Target, an amphi-Trp domain-containing protein from Rhodobacterales (possibly a single domain of it): MDHPDGKFLHESLQDRKSVKALLEALTKAIGKGELTLNDDDNALTLPLDKLLSLMIKADRTDGRCSVDIRLTWTEQASAAAKKTNPSVS

Starting binder, a 126-residue nanobody: QVQLVESGGGLVQAGDSLRLSCAASGRTSSRIPMGWFRQALGKEREFVAVISGRDGSTYYTDSVKGRFTISRDNAKNTVYLQMNSLKPEDTAVYYCARQDIQISEDYPNEDLYKYWGQGTQVTVSS

Co-folded model of the target and the binder:
């Protein structure tokens, strides 16, 4: 394992403009092939593979709504070695 | 729970230099981008510069490239904006801003910045 295992968890209350802006930043990171996540407590960098598994789950129960989006992939060894970690939560 | 305090604004003449400071207090990490926006009278607030938290990379709006330099002193939790070759069109209130969570490198979008200072006035006379 070329990168140490790591986890990133962030929870915050955001308005729709902020959520939209964060997802736009995520979209750009996916296109570049590297996802960097930081907040005051945690940091994680994930190099993306060319092929990603996408799962979208949504629920509406008694007025409570959620959308879960999961992207899953296996790191390429050469990309991880160049950047001086894989991981799932 | 992060507070930002700008200083260093003032009245200067065209061609002069000025350095703005932004001190961050509270729970902070140097990994999180901090930067500067400005708002001229009667205009929308616009992005000026940011220093990346991860690798210290810097990004500037086109109108200030080559004249402004952003830097960071991690020991003091302070970000600086060195403004050289000032022009009357640089006149604005300058706001320090900090993100809460960084997802990669979309820096000009002000909606990514959770914490804002009160602003410091910079006035450049001709």

The site on the target comprises a helical face (K17 to K32), an adjoining strand (E34 to N38), an acidic loop (D39 to D41) with the residues just after it, and a loop running from F8 to Q14. The binder's CDR3 lies against the helix and strand, CDR1 faces the acidic loop, and CDR2 reaches the strand. Numbering is sequential along each chain and follows no antibody scheme.

All structures and binding changes described here are computed, and none is measured in the laboratory. Each step makes one or two substitutions in the working design, the best binder predicted up to that point, and is compared with it.

Step 1 is R98P, in CDR3. By the model's reckoning, the variant is a far weaker binder than the working design. R98 forms a salt bridge with target D40, and with proline in its place the binder cannot be positioned reliably. Proline removes the charge and also constrains the backbone, so either effect could be responsible.

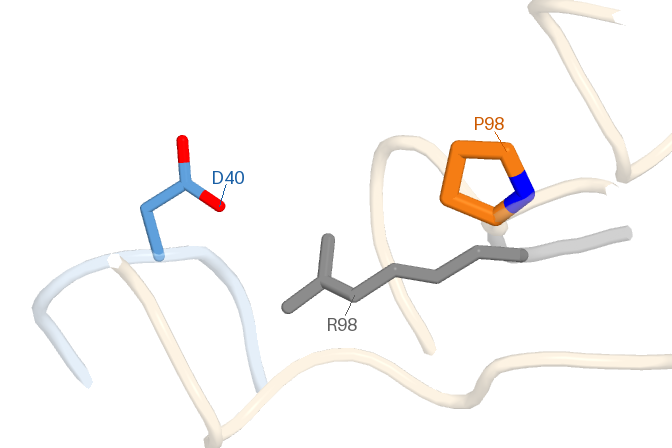
R98P beside target D40, with the old side chain in gray, the new one in orange and target residues in blue. Each close-up shows one of several predicted models, with close polar atoms joined by dashes; the text counts only contacts that most of the models share.

Step 2 is S104P, in CDR3. The variant's predicted affinity is lower than that of the working design. S104 touches target A29 and makes a main-chain hydrogen bond with target T36. Proline, which has no amide hydrogen, only rests against T36. Binder E105 gains helix contacts, but I103 loses target L22 and R54 loses its hydrogen bond to T36. Disturbed pairing with the strand is the likely cost.

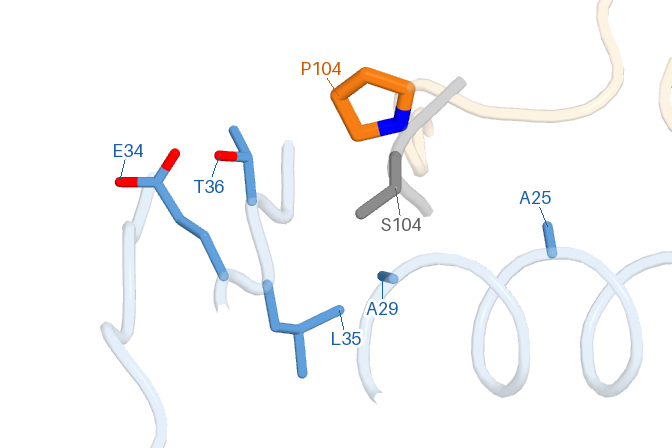
S104P with target A25, A29 and E34 to T36.

Step 3 is I103S, in CDR3. The mutant is expected to bind far less avidly than the working design. I103 sits in a hydrophobic patch formed by target L22, A25, L26 and L37, between helix and strand. Serine is too small and polar to cover such a surface, and the model finds no dependable arrangement for the complex. This suggests that I103 anchors the loop.

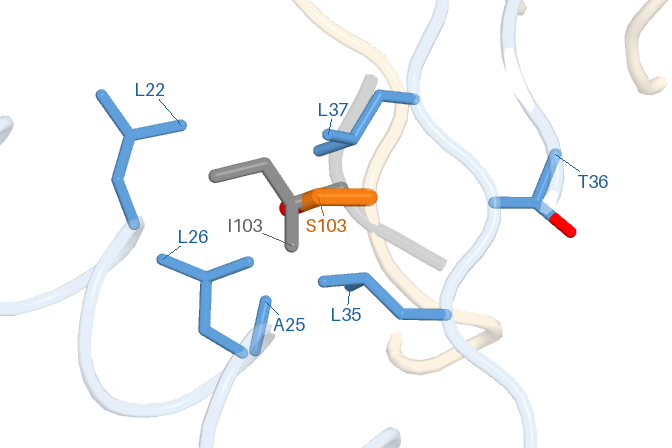
I103S with target L22, A25, L26 and L35 to L37.

Step 4 is R98N. Of the two, the working design is by far the better predicted binder. The binder's placement again becomes uncertain. Asparagine spares the backbone the constraint of proline, but it is short and neutral, so the two results together point to the salt bridge with target D40 as what matters.

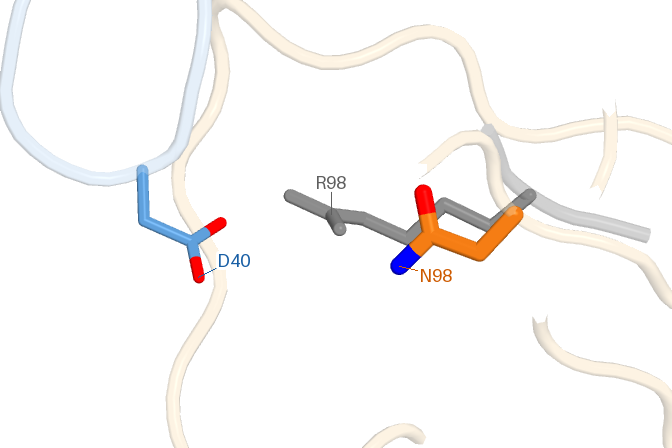
R98N beside target D40.

Step 5 is R54S+I101F. The model rates the variant a weaker binder than the working design. In CDR2, R54 forms a salt bridge with target E34 and a hydrogen bond with T36, while in CDR3, I101 nestles against target F8, H10 and L22. No trustworthy structure emerges for the variant. Lost polar contacts or crowding by the phenyl ring could each account for this.

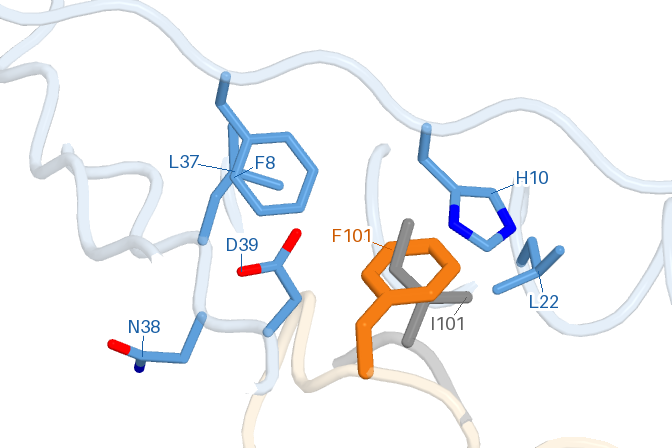
I101F, one of the two substitutions, with target F8, H10, L22 and L37 to D39.

Step 6 is L112V, in CDR3. Modelled affinity is about the same as that of the working design. Leucine touches target A21 and L22, whereas the shorter valine reaches only A21. Binder D106 also eases away from target E24, a like charge, and loses some packing with K28. The reach to L22 appears dispensable, and leucine stays.

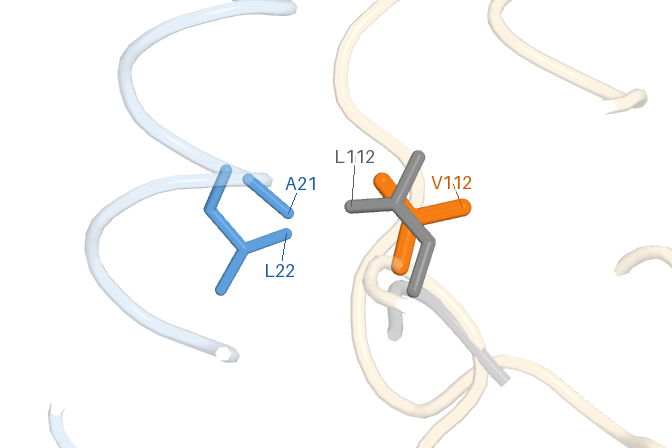
L112V with target A21 and L22.

Step 7 is Q102G, in CDR3. The mutant should, by prediction, bind less avidly than the working design. Q102 hydrogen-bonds to target N38 both through its main chain and through its side chain. With glycine, the complex is not modelled with confidence. Besides deleting the side chain, glycine adds flexibility, which may loosen the segment lying along the strand.

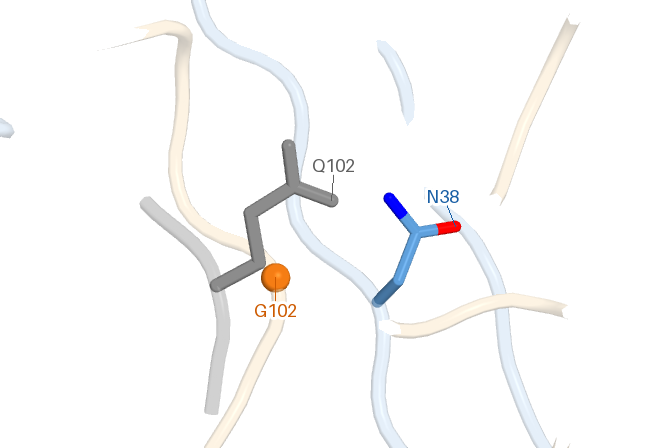
Q102G beside target N38.

Step 8 is S104L. Between working design and variant, the model prefers the working design. Leucine lies against target A25, K28 and K32 on the helix, but the main-chain bond to T36 disappears, as does the side-chain bond from binder Q102 to target N38. As with proline, new helix contacts seem not to repay the loss of strand pairing.

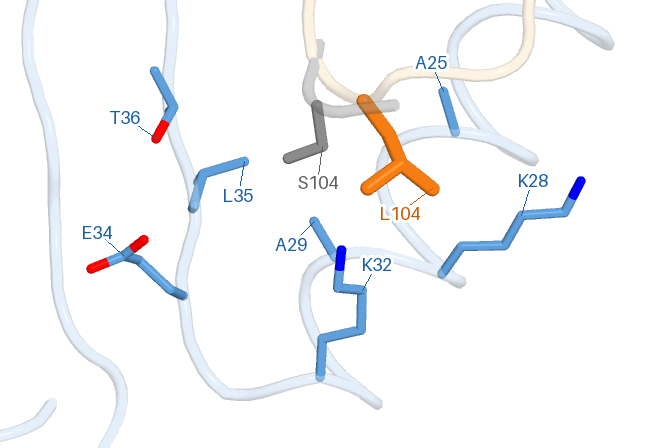
S104L with target A25, K28, A29, K32 and E34 to T36.

Step 9 is Q102A+D106E, both in CDR3. By the model's reckoning, the variant is a stronger binder, and it becomes the working design. A102 keeps the main-chain bond to target N38, although the side-chain bond goes, along with that from binder R54 to target T36. E106 preserves the contacts of aspartate with target A25 and K28, including the K28 salt bridge, and no longer sits close to the acidic E24. Relief of that repulsion is plausible, but the gain cannot be assigned to either substitution alone.

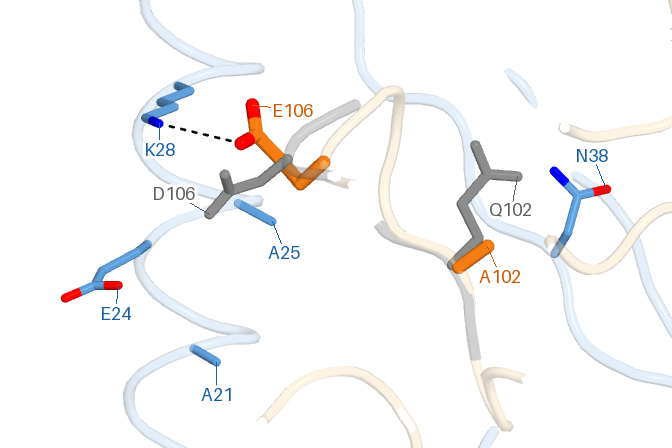
Q102A+D106E with target A21, E24, A25, K28 and N38.

Step 10 is I32Q+E106F. Predicted affinity falls below that of the working design. In CDR1, Q32 keeps the contacts of isoleucine with target N38 and D39 and adds hydrogen bonds to their backbone. F106 spreads over target A25, K28, A29 and K32 but cannot form the K28 salt bridge. The missing charge may outweigh the added contacts, though a polar residue at binder position 32 could also be at fault.

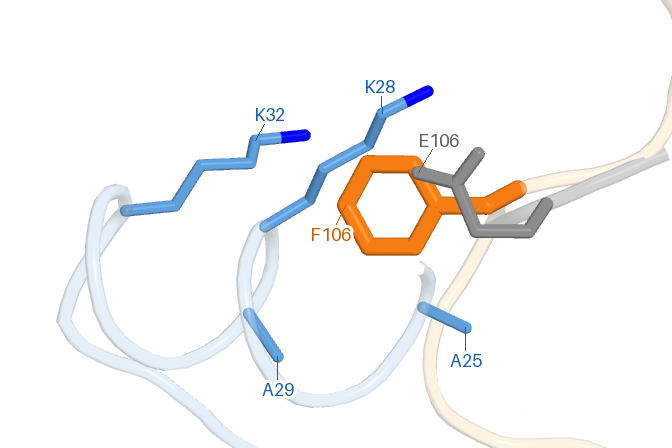
E106F, one of the two substitutions, with target A25, K28, A29 and K32.

Step 11 is I32L. The mutant is expected to bind more avidly than the working design and replaces it. Leucine retains target N38 and D39 and also reaches D40. Binder R27 now touches D40 too, and binder D100 is no longer near that like charge, while S29 and R31 each give up a hydrogen bond to the target. Moving the side-chain branch one carbon outward apparently improves the fit to the acidic loop.

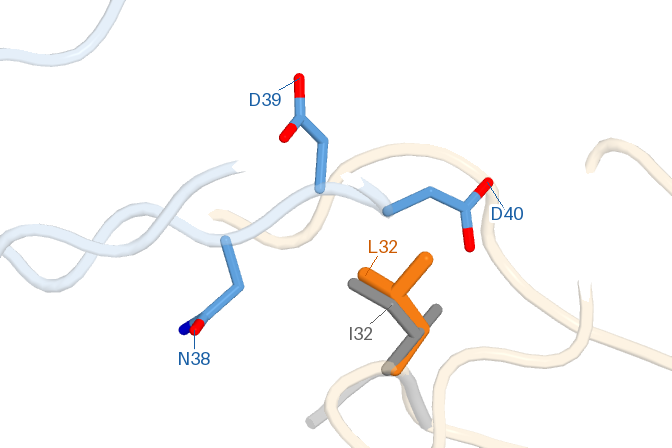
I32L with target N38, D39 and D40.

Step 12 is R54G. Of the working design and the variant, neither is clearly the better predicted binder. By now R54 merely leans on target T36 and N38, without its original salt bridge, and glycine makes no lasting contact. This side chain seems to contribute little in the present setting. The working design keeps arginine.

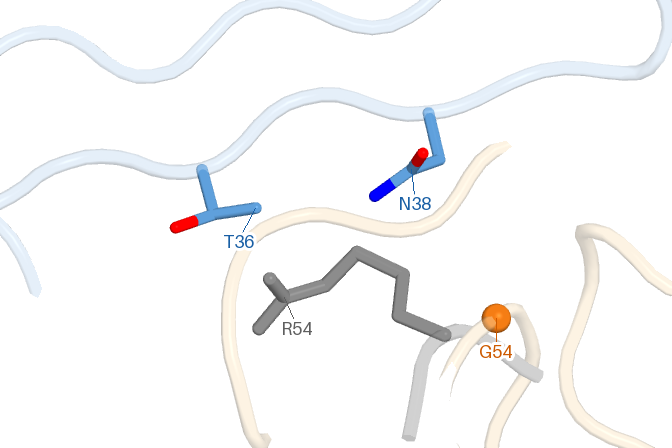
R54G with target T36 and N38.

Step 13 is I101V. The model rates the variant about as good a binder as the working design. Valine gives up target F8 but still meets H10 and L22, which suggests that a slightly smaller aliphatic side chain suffices here. Isoleucine is retained.

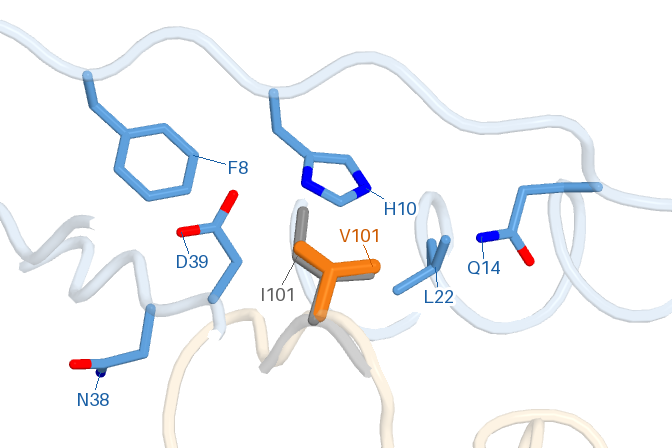
I101V with target F8, H10, Q14, L22, N38 and D39.

Step 14 is L32I+A102Y. Computed affinity is far lower than that of the working design. I32 loses contact with target D40, and binder D100 returns to the vicinity of that charge. Y102 keeps the main-chain bond to target N38 and lies against that residue, but binder E106 loses target A25 and K28, salt bridge included. Undoing step 11 probably explains part of the drop, and the bulky ring may add to it by displacing CDR3.

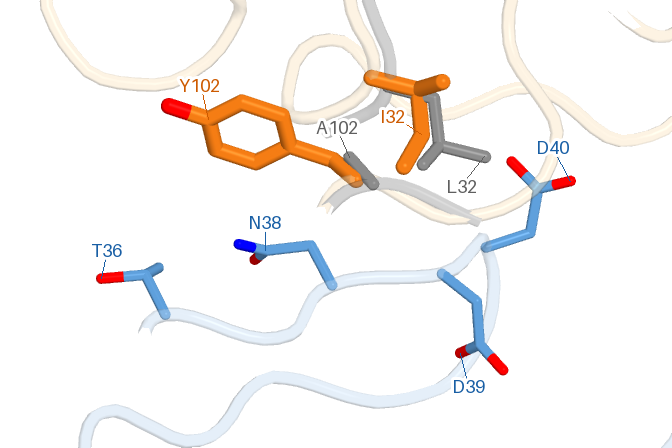
L32I+A102Y with target T36 and N38 to D40.

Step 15 is A102V. The mutant is predicted to bind far less avidly than the working design. The bond to target N38 survives, but main-chain pairing with target T36 shifts from binder S104 to I103, and binder R27 and S29 lose their packing with target D40. Since the longer glutamine is accommodated here, branching next to the backbone may be the difficulty. The contacts do not fully explain so large a fall.

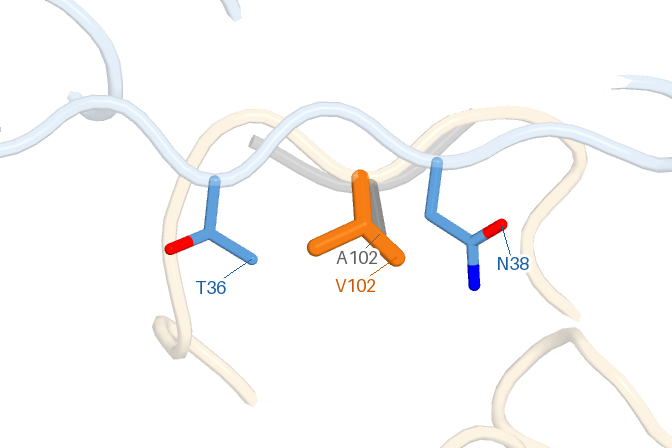
A102V with target T36 and N38.

Step 16 is E106D+D111I, both in CDR3. Of the two designs, the working design is the better binder in the model. D106 keeps the salt bridge with target K28 but is again close to E24. I111 extends the contact with target K17 to S18 and A21, while removing a negative charge beside that lysine. Binder D100 also loses a hydrogen bond to target Q14. The result fits a preference for glutamate at position 106 without isolating it.

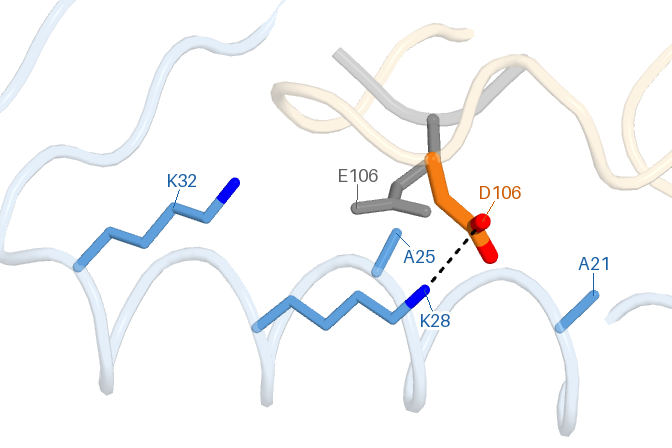
E106D, one of the two substitutions, with target A21, A25, K28 and K32.

Step 17 is L32Y+S104G. By the model's reckoning, the variant is a far weaker binder than the working design. L32 fits against target N38 to D40, and S104 hydrogen-bonds to the backbone of target T36, but the variant cannot be docked with any certainty. Tyrosine may crowd the acidic loop, and glycine may slacken the strand pairing. Their shares cannot be separated.

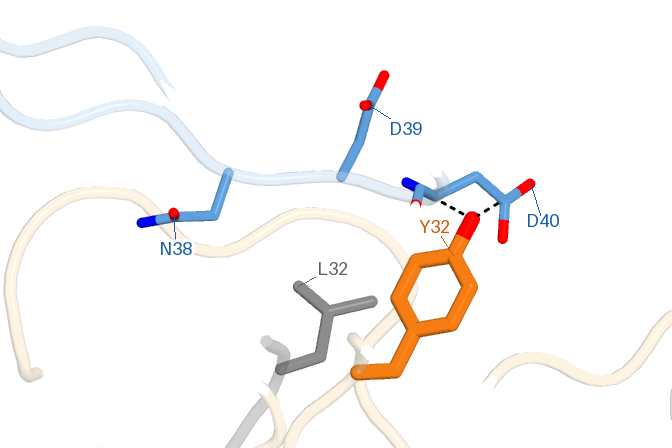
L32Y, one of the two substitutions, with target N38, D39 and D40.

Step 18 is K114S, in CDR3. Predicted affinity is lower than that of the working design. K114 only grazes target L13 and Q14, and serine has no persistent contact. However, binder D100 loses its hydrogen bond to Q14 and comes close to target D40 again. The lysine may therefore act indirectly, by holding D100 in place or offsetting its charge.

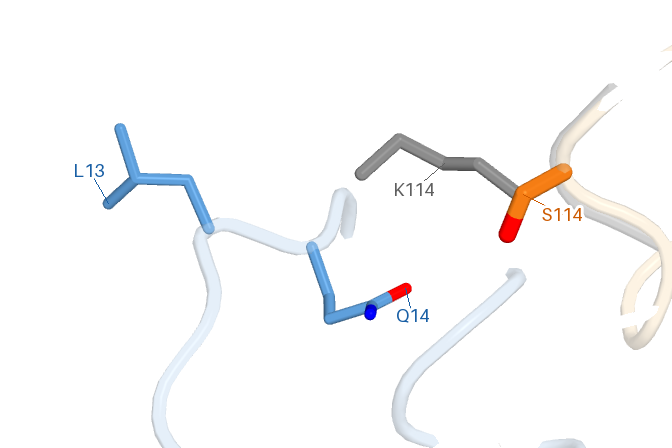
K114S with target L13 and Q14.

Step 19 is P108M, in CDR3. The mutant is expected to bind more avidly and becomes the working design. Neither proline nor methionine stays in touch with the target, so the contacts do not explain the gain. A change in the conformational freedom of the loop is one possibility.

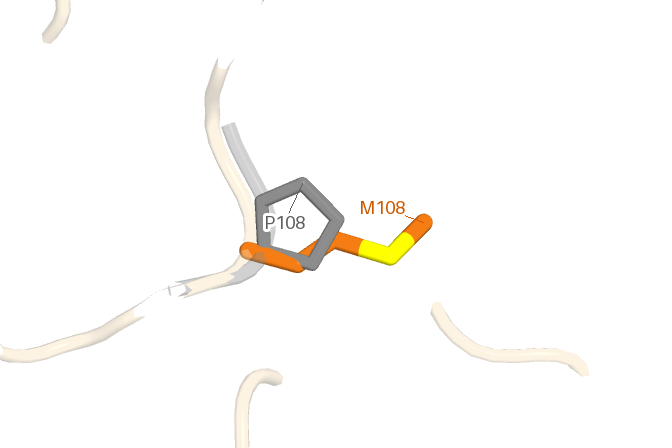
P108M, with no target residue near enough to be drawn.

The best design overall carries I32L+Q102A+D106E+P108M. It is predicted to bind far better than the starting nanobody, although its interface is modelled with only moderate confidence.

Final sequence: QVQLVESGGGLVQAGDSLRLSCAASGRTSSRLPMGWFRQALGKEREFVAVISGRDGSTYYTDSVKGRFTISRDNAKNTVYLQMNSLKPEDTAVYYCARQDIAISEEYMNEDLYKYWGQGTQVTVSS

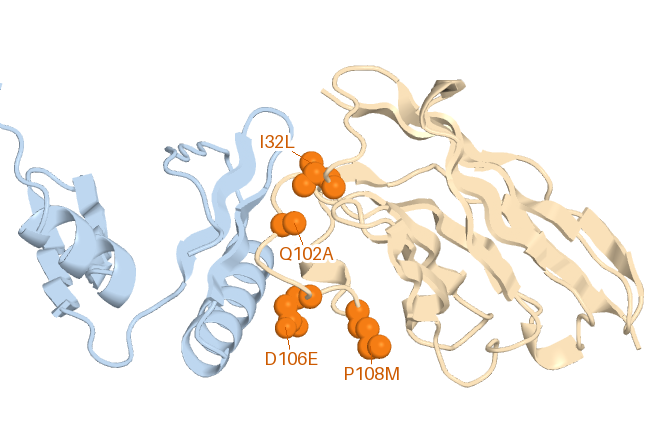
The final complex, with the target in pale blue, the binder in pale orange and side chains that differ from the start as orange spheres.

For this target, the predictions favor a CDR3 that pairs with the strand while covering the hydrophobic patch beside it. Binder position 103 needs a substantial nonpolar side chain, such as isoleucine, against target L22, A25, L26 and L37. On either side, alanine at 102 and serine at 104 support main-chain bonds to target N38 and T36. At the acidic loop, the favored binder residues are arginine at 98, bridging to target D40, and leucine at 32. Glutamate at 106 pairs with target K28 while staying clear of E24. Lysine at 114, which bonds to the backbone of target L13 in the final model, is worth keeping, as is methionine at 108. Binder positions 101 and 112 tolerate valine, and position 54 tolerates glycine in the later design.

The predictions argue against removing the charge at binder position 98, placing a small polar residue at 103, using glycine or valine at 102, or using proline or leucine at 104. Aromatic residues at 32, 101, 102 and 106 appear only in double substitutions, but each of those is predicted to bind more weakly. Throughout, preserving strand pairing and salt bridges to target D40 and K28, and keeping binder acids away from target acids, appears to matter more than adding contact surface.